Designing a nanobody against a YdhG-like protein

The target is a YdhG-like domain-containing protein from the Terrabacteria group, and the sequence used here may be just one domain of it.

Target sequence: MFRYNADATAYIESRVSPQREICQALRELILGNFQHMVEEYKWRYPAYYYQRRRICLIGGFKHHANIELFYGAHLKDSKGQIAGLGKHTRHIKFTSLKEIDAPYLVDLVQQSITLSQTNPRR

The starting binder is a nanobody (VHH) of 126 residues: QVQLVESGGGLVQAGDSLRLSCAASGRTSSLKAMAWFRQAPGKEREFVAAISLSDGYTYYADSVRGRFTISKDNAKNTVNLRMNSLKSEDTAIYYCAANNFPSRRFFPYENLYLYWGQGTQVTVSS

In silico complex, binder last:
Amino acid sequence: MFRYNADATAYIESRVSPQREICQALRELILGNFQHMVEEYKWRYPAYYYQRRRICLIGGFKHHANIELFYGAHLKDSKGQIAGLGKHTRHIKFTSLKEIDAPYLVDLVQQSITLSQTNPRR
Amino acid sequence: QVQLVESGGGLVQAGDSLRLSCAASGRTSSLKAMAWFRQAPGKEREFVAAISLSDGYTYYADSVRGRFTISKDNAKNTVNLRMNSLKSEDTAIYYCAANNFPSRRFFPYENLYLYWGQGTQVTVSS
């Protein structure tokens, strides 16, 4: 059983479709594949921490959902779907469940965990 | 990591029955759902059936409902697809897939499955 944060659950359940379903799928993908990942509610979004290091957050908006990758600028991006202009934080947008590529996203989260553990980043 | 191996494919005649099996090995304790997808020559891969490993709930594509039955055995590491009343349009490579989350609403979405077998060929002749 996944350990859901109650505020993150309320956030996701208050989103409109299809963003609600996209966010729920993303949350399940993150928590289901990383046993030590912790869901919190930070900055008004569901946020995911691995060994107390921030990894990503998810959000549902009027026309899309995002995963925000705190190490996004530093990841090896096999499919080229990471977007944004941040020096570190980047994102991937989704407009439907079919746009979620589970093996690709799990790889990006794994790379983020690895960087968070070895990172002299500042 | 999880490995999935399909078996039981073959050549049969229309109207026949066939049973496919999928054996999961490796770190299987986190698996929450297993599913069958199929791909006919020249077509996109399509959902066939799925089963929840936690409570046994089953879900079927409309094209196979009433003819195919998905089940899990007591070991919970093997899932079967019994296919009755086979038709030529059932000819395809059948793939086993698995994921680590239980939400039934996501069962038909192939893009949400992490683990895939290599497939087993089913050919239904007239």
């Amino acid at each position: 059983m996944f350990r859901y944060n109650a505020d993150a659950t309320a956030y996701i359940e208050s989103r409109v479709s299809p963003q609600r379903e996209i966010c729920q799928a993303l949350r399940e993908l993150i928590l289901g594949n990383f046993q030590h990942m912790v869901e919190e509610y930070k900055w008004r979004y569901p946020a995911y921490y691995y060994q107390r290091r921030r990894i990503c957050l998810i959000g549902g908006f009027k026309h899309h959902a995002n995963i925000e990758l705190f190490y996004g600028a530093h990841l090896k991006d096999s499919k080229g779907q990471i977007a944004g202009l941040g020096k570190h934080t980047r994102h991937i947008k989704f407009t439907s469940l079919k746009e979620i590529d589970a093996p690709y996203l799990v790889d990006l989260v794994q790379q983020s965990i690895t960087l968070s553990q070895t990172n002299p980043r500042r | 990591q999880v490995q999935l191996v399909e078996s039981g494919g073959g050549l049969v005649q229309a109207g026949d029955s066939l049973r496919l099996s999928c054996a999961a090995s490796g770190r299987t304790s986190s698996l929450k759902a297993m599913a069958w997808f199929r791909q006919a020559p020249g077509k996109e891969r399509e959902f066939v059936a799925a089963i929840s490993l936690s409570d046994g709930y089953t879900y079927y594509a409309d094209s196979v409902r009433g003819r195919f039955t998905i089940s899990k055995d007591n070991a919970k590491n093997t899932v079967n697809l019994r296919m009755n009343s086979l038709k030529s349009e059932d000819t395809a490579i059948y793939y086993c897939a698995a994921n680590n989350f239980p939400s039934r609403r996501f069962f038909p979405y192939e893009n949400l499955y992490l683990y895939w077998g290599q497939g087993t060929q089913v050919t239904v002749s007239s």

Residues are numbered sequentially along each chain, not by an antibody scheme. The site has two neighboring parts. One is the target's helical face from Q24 to N33, with F2 close by. The other runs from the target's L97 to V106, through a short loop between helices. The nanobody initially meets both with its CDR3 loop.

All structures and outcomes here are computational: a prediction, not an assay, decides each answer. Each trial changes the binder and is compared with the template, meaning the best design so far.

1. Is K32T, in CDR1, a predicted gain, a loss or neutral for binding? Neutral. Neither lysine nor threonine makes lasting contact with the target, so the position seems to contribute little. Elsewhere, the binder's P102 meets the target's E28, and the binder's F101 leaves the target's F2. The template keeps K32.

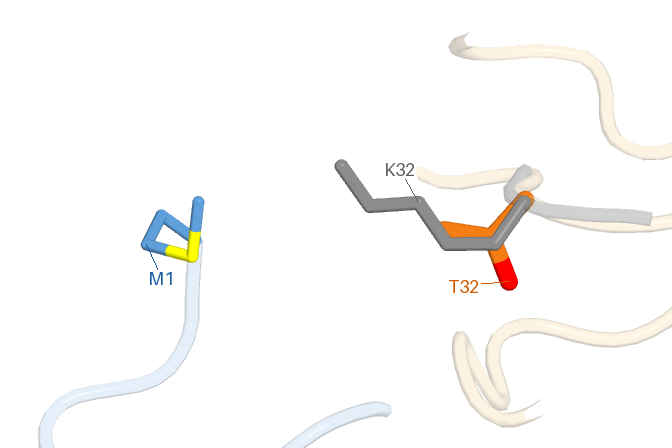
K32T is shown near the target's M1, with the old side chain gray, the new one orange and target residues blue, as in the other close-ups. These views use one predicted model apiece and draw its polar contacts as dashes; some don't hold up in repeat predictions, and the text doesn't count them.

2. How is binding expected to shift if the binder takes on F106M in CDR3? It would likely weaken. Phenylalanine lies against the target's Q24, A25, E28 and L97, spanning both parts of the site. Methionine keeps the helix contacts but loses L97, perhaps because a slender chain cannot cover what a flat ring does. The binder's S103 also loses its hydrogen bond to the target's E28, and its F101 leaves the target's F2. F106 stays.

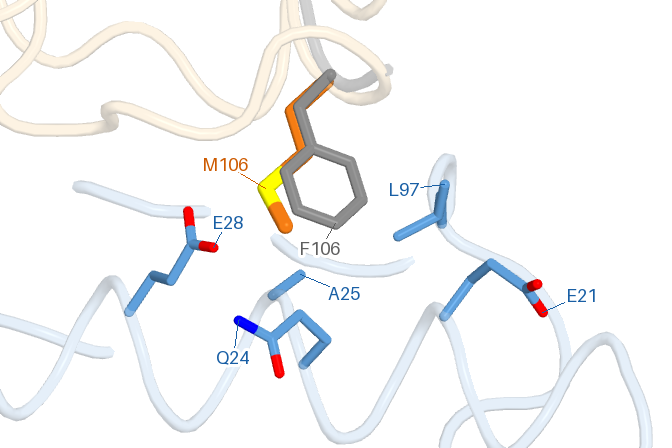
F106M is shown with the target's E21, Q24, A25, E28 and L97.

3. What is the predicted effect of Y113E, in CDR3, on binding? Strongly negative. Tyrosine only grazes the target's A102 and P103, yet with glutamate the complex can no longer be modelled reliably. Such light contact does not explain the loss. The ring may support the shape of CDR3, or a negative charge may be unwelcome here. The change is dropped.

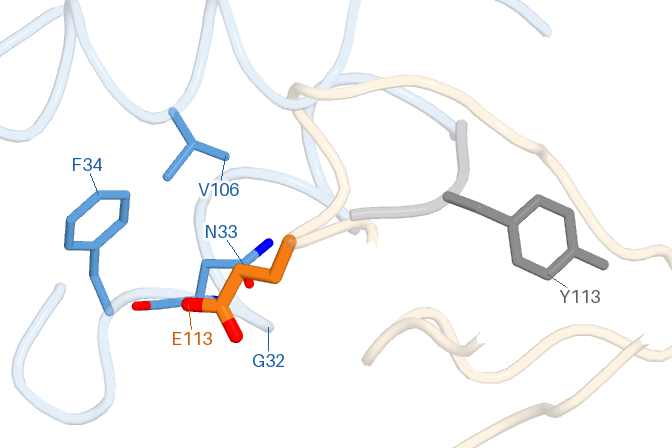
The Y113E variant is laid onto the template's pose, with the target's G32, N33, F34 and V106.

4. Does S103R, in CDR3, count as a predicted gain, a loss or neutral? A large loss. Serine hydrogen-bonds to the target's E28. Arginine forms a salt bridge with that glutamate and rests against it and the target's Q24, which looks favorable, so the contacts alone do not account for the result. Possibly the long side chain is hard to accommodate where a small one fits closely. S103 stays.

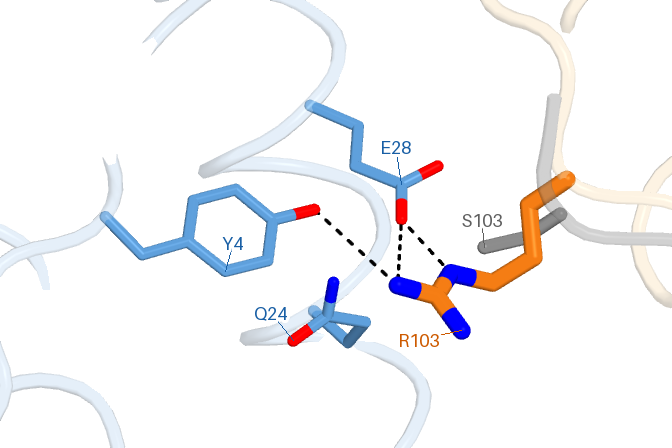
S103R is shown with the target's Y4, Q24 and E28.

5. Which way does predicted binding move with F106Y? It probably weakens. Tyrosine keeps contact with the target's A25 and L97 and hydrogen-bonds to the backbone of E21 and A25, but gives up phenylalanine's contact with Q24 and E28. The binder's F101 trades the target's F2 for A25, and the binder's P102 gains the target's E28. The hydroxyl may pull the ring from its best seat, costing more than the new bonds return. The template is unchanged.

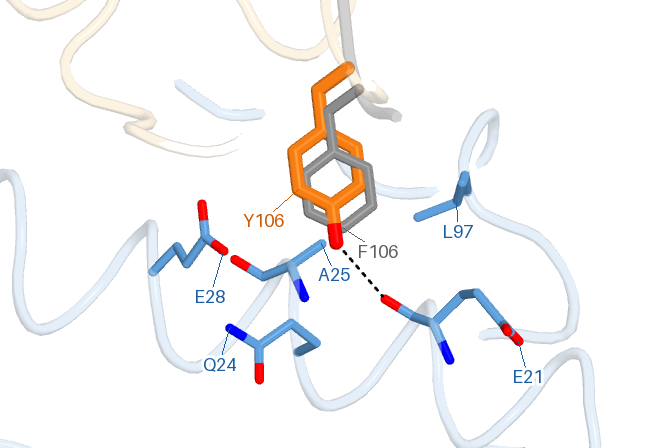
F106Y is shown with the target's E21, Q24, A25, E28 and L97.

6. What do S30D, S103D and F106N together do to predicted binding? The effect is strongly negative, and no dependable complex emerges. In the template, S30 in CDR1 has no lasting target contact, S103 bonds to the target's E28, and F106 covers the patch beside it. Aspartate at 103 could repel that glutamate, and asparagine at 106 removes a broad nonpolar surface, but the trial cannot apportion the blame. None of the changes is kept.

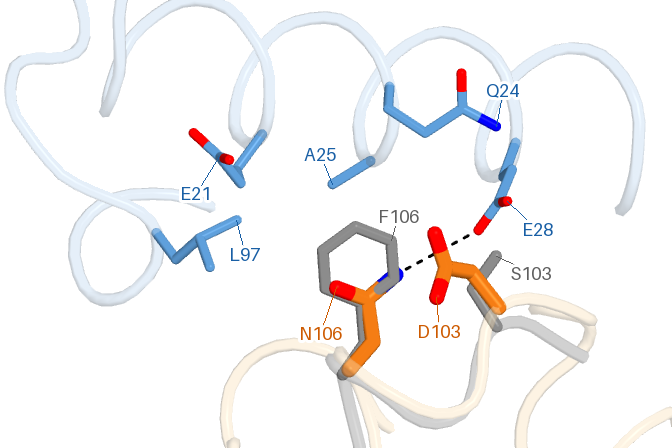
F106N and S103D are shown with the target's E21, Q24, A25, E28 and L97.

7. Is the combination of K32R, S103T and F106G a predicted gain, a loss or neutral? A large loss. The binder's R32 just brushes the target's M1 and F2. T103 and G106 only skim the target's L97, so the serine's hydrogen bond and the ring's packing are gone. The binder's N111 loses its contacts with the target's L97 and K98, and its F101 leaves the target's F2. A new salt bridge from the binder's R105 to the target's E21 apparently cannot compensate. Removing the ring is a plausible cause, though it is not isolated. The template stands.

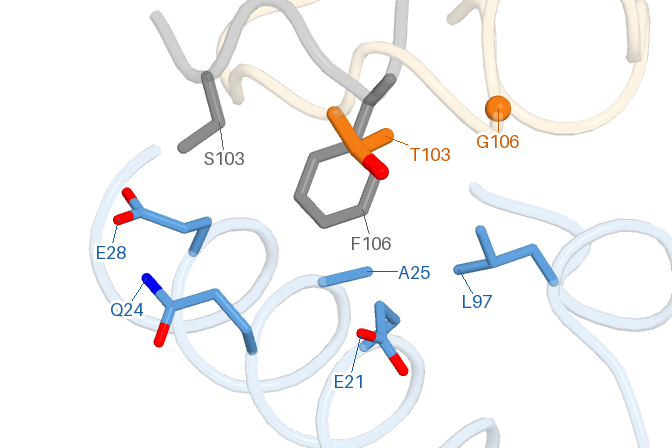
F106G and S103T are shown with the target's E21, Q24, A25, E28 and L97.

8. How is binding expected to shift with L114M in CDR3? It would probably strengthen. Leucine and methionine both sit against the target's A102, P103 and V106, so no new partner explains the gain. Methionine is longer and unbranched, and may mold itself better to this nonpolar patch. L114M enters the template.

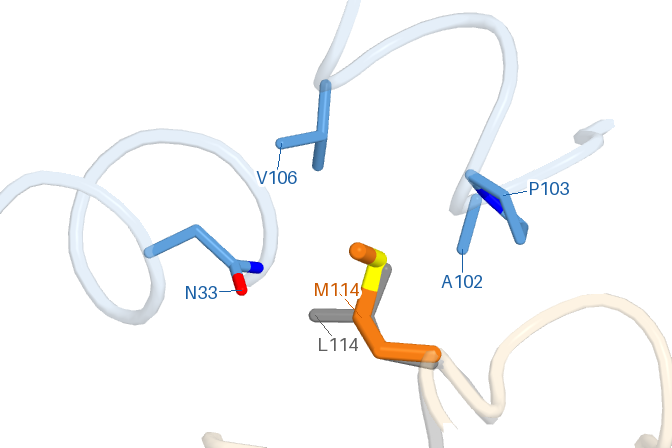
L114M is shown with the target's N33, A102, P103 and V106.

9. What is the predicted effect of F101I in CDR3? Positive. Phenylalanine contacts the target's F2, E28 and L29, while isoleucine contacts only E28 and L29. Doing better with fewer partners suggests that the fit against the helix matters more than reaching the target's F2, and that an aliphatic side chain fits more easily than a rigid ring. F101I joins L114M in the template.

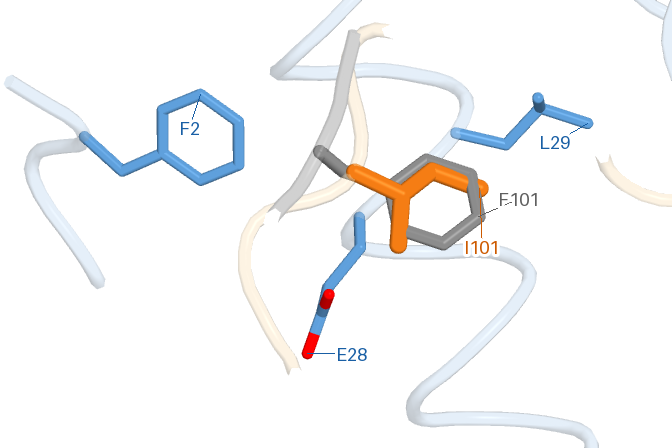
F101I is shown with the target's F2, E28 and L29.

10. Taken together, are S30R, I101M and P108V a predicted gain, a loss or neutral? A gain. Where serine had no stable partner, R30 hydrogen-bonds to the backbone of the target's G32 and lies along Q35. M101 keeps the target's E28 and L29 and adds A25. Position 108, in CDR3, makes no lasting contact as proline or valine.

The binder's N100 also gains a hydrogen bond to the target's G32 backbone, and its R105 forms a salt bridge with the target's E21. Some packing is lost, between the binder's N100 and the target's N33 and between the binder's N111 and the target's I100. The wider reach may explain the gain, but no single change can claim it. All three enter the template.

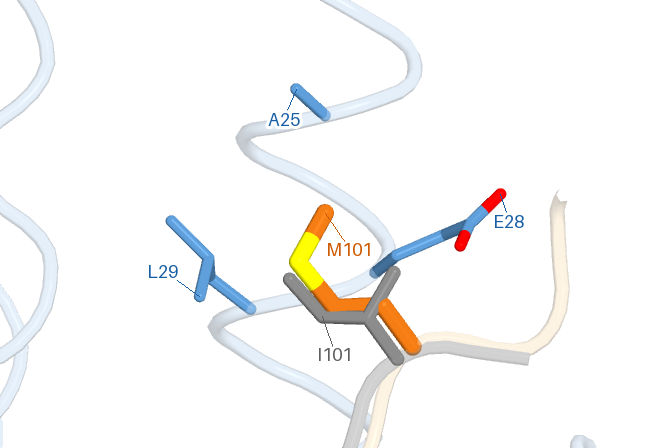
I101M is shown with the target's A25, E28 and L29.

11. How does predicted binding shift if the binder takes on R30T, F106P and Y109E? It likely weakens a great deal. T30 and P106 hold none of their predecessors' contacts. In CDR3, Y109 rests on the target's L97 and K98, whereas glutamate keeps only L97, despite a charge that might suit the lysine. The binder's N100 loses its bond to the target's G32, and its R105 loses the salt bridge. The binder's F107 newly meets the target's A25, and its N111 bonds to the target's K98 backbone, but these seem poor compensation. The changes cannot be judged separately, and all are dropped.

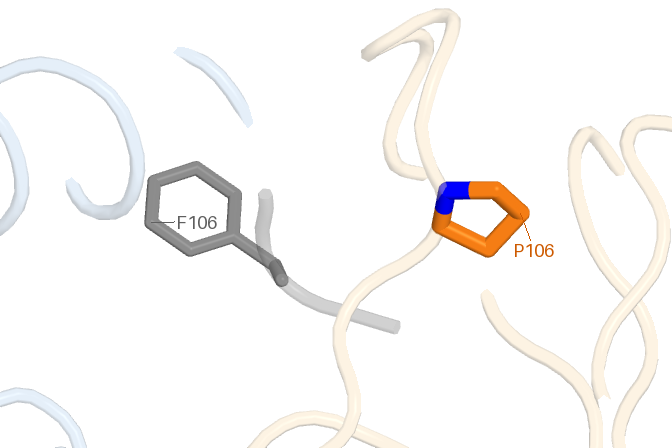
F106P is shown with the old binder laid onto the new pose, and no target residue is close enough to be drawn.

12. What is the predicted effect of combining F106L, N111F and Y113W in CDR3? Strongly negative. Leucine keeps the target's A25 and L97 but loses Q24 and E28. N111 hydrogen-bonds to the backbone of the target's L97 and I100 and lies against K98. Phenylalanine, having no polar side-chain group, keeps only the main-chain bond to the target's A102 and leans on D101 instead. W113 merely grazes the target's P103, and the binder's N100 loses its bond to the target's G32. Leaving backbone groups without partners may be costly, though this is not tested alone. The template stays as it is.

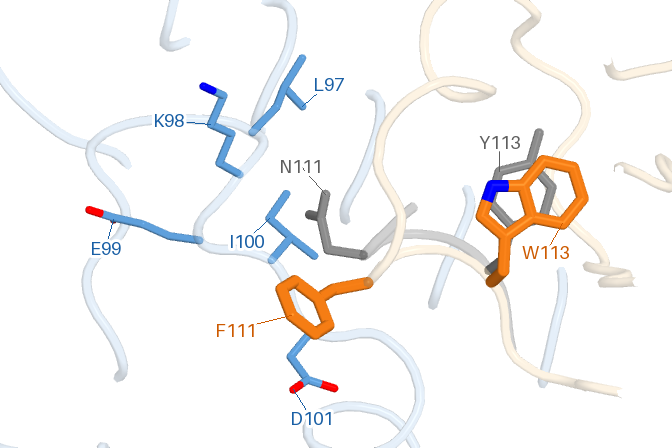
N111F and Y113W are shown with the target's L97, K98, E99, I100 and D101.

13. Is M101F a predicted gain, a loss or neutral? A loss. The ring contacts the same target residues as methionine, A25, E28 and L29, and the binder's N111 even regains the target's I100, so the contacts offer no explanation. As in trial 9, an aliphatic side chain outperforms phenylalanine, which points to shape or flexibility. M101 stays.

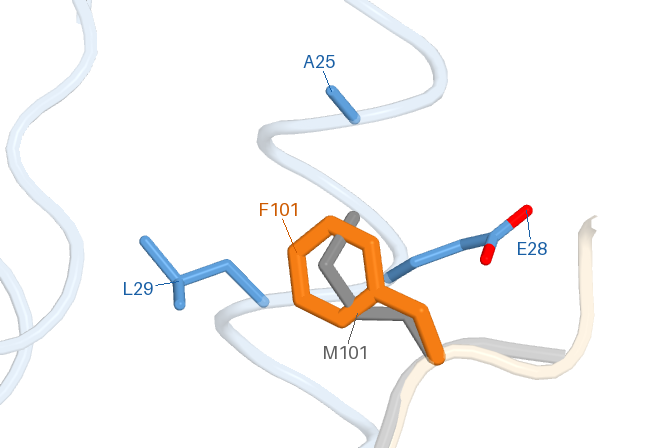
M101F is shown with the target's A25, E28 and L29.

14. Which way is binding expected to go with S103G? It would likely weaken. In the current template, serine bonds to the target's E28 through both its side chain and its backbone, while glycine makes no lasting contact. The binder's N100 also loses its bond to the target's G32, and its R105 loses the salt bridge with the target's E21. Given the arginine result, this position appears to need both small size and a hydrogen-bonding group. S103 is retained.

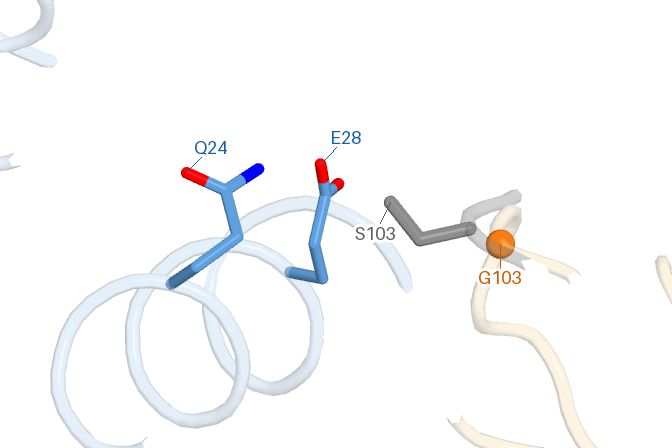
S103G is shown with the target's Q24 and E28.

15. What effect is M101K predicted to have on binding? A strongly negative one. Methionine nestles against the target's A25, E28 and L29, but lysine only brushes E28 and G32, and the nanobody shifts position. The binder's N100 loses the target's G32, and its P102 loses the target's F2. Although lysine is also long and flexible, its charge probably suits this largely nonpolar spot poorly, even with a glutamate nearby. The change is dropped.

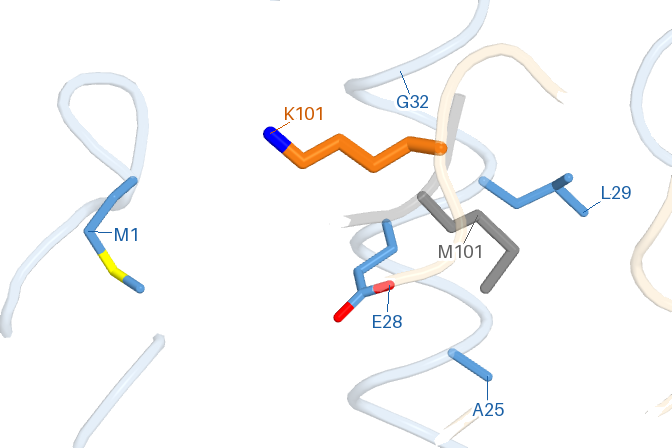
M101K is shown with the target's M1, A25, E28, L29 and G32.

16. Does Y109W rate as a predicted gain, a loss or neutral? Neutral. Tryptophan lies on the target's L97 and K98 just as tyrosine does, and the binder's N111 regains the target's I100. Either ring seems able to cover the leucine and the lysine's hydrocarbon stem, with no clear benefit from extra size. The template keeps Y109.

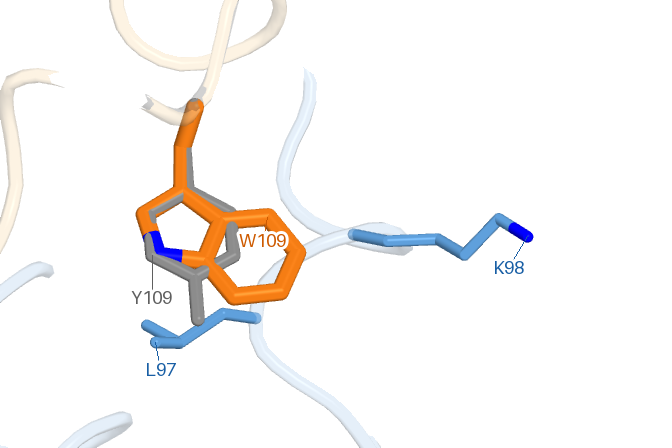
Y109W is shown with the target's L97 and K98.

The best design overall comes from trial 10 and differs from the start by S30R, F101M, P108V and L114M. Its interface is modelled with confidence, and its predicted binding is far better than the starting nanobody's.

Final sequence: QVQLVESGGGLVQAGDSLRLSCAASGRTSRLKAMAWFRQAPGKEREFVAAISLSDGYTYYADSVRGRFTISKDNAKNTVNLRMNSLKSEDTAIYYCAANNMPSRRFFVYENLYMYWGQGTQVTVSS

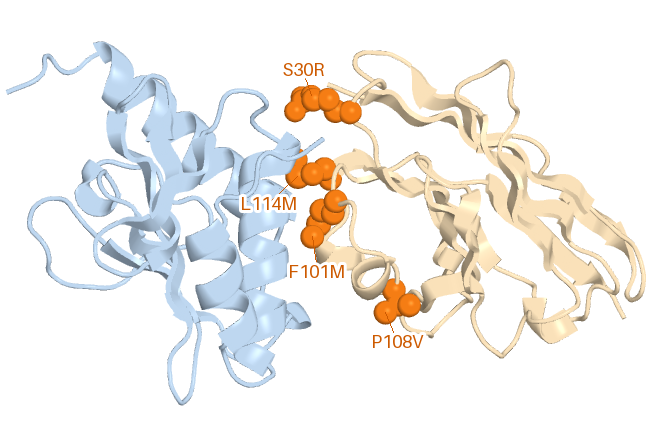
The final complex is shown with the target pale blue, the binder pale orange and the side chains that differ from the start as orange spheres.

What does this target want from a binder? The predictions favor a CDR3 that covers both parts of the site. Along the first helix, they favor an aliphatic side chain at binder position 101, methionine or isoleucine, against the target's E28 and L29. They also favor serine at 103 to bond with the target's E28, and phenylalanine at 106 to span from that helix to the target's L97. The binder's N100, P102 and R105 complete this side in the model, with R30 reaching the target's G32 and Q35, although none is tested alone.

On the other side, the predictions favor methionine at binder position 114 over the target's A102, P103 and V106, and accept tyrosine or tryptophan at 109. The best design also keeps N111 bonded to the target's backbone, L112 against the target's I100, and tyrosine at 113.

In the binder, the predictions argue against lysine or phenylalanine at 101, arginine or glycine at 103, methionine or tyrosine at 106, and glutamate at 113. They also caution against trusting a new salt bridge or hydrogen bond on its own, since on this surface the fit of a side chain appears to matter more.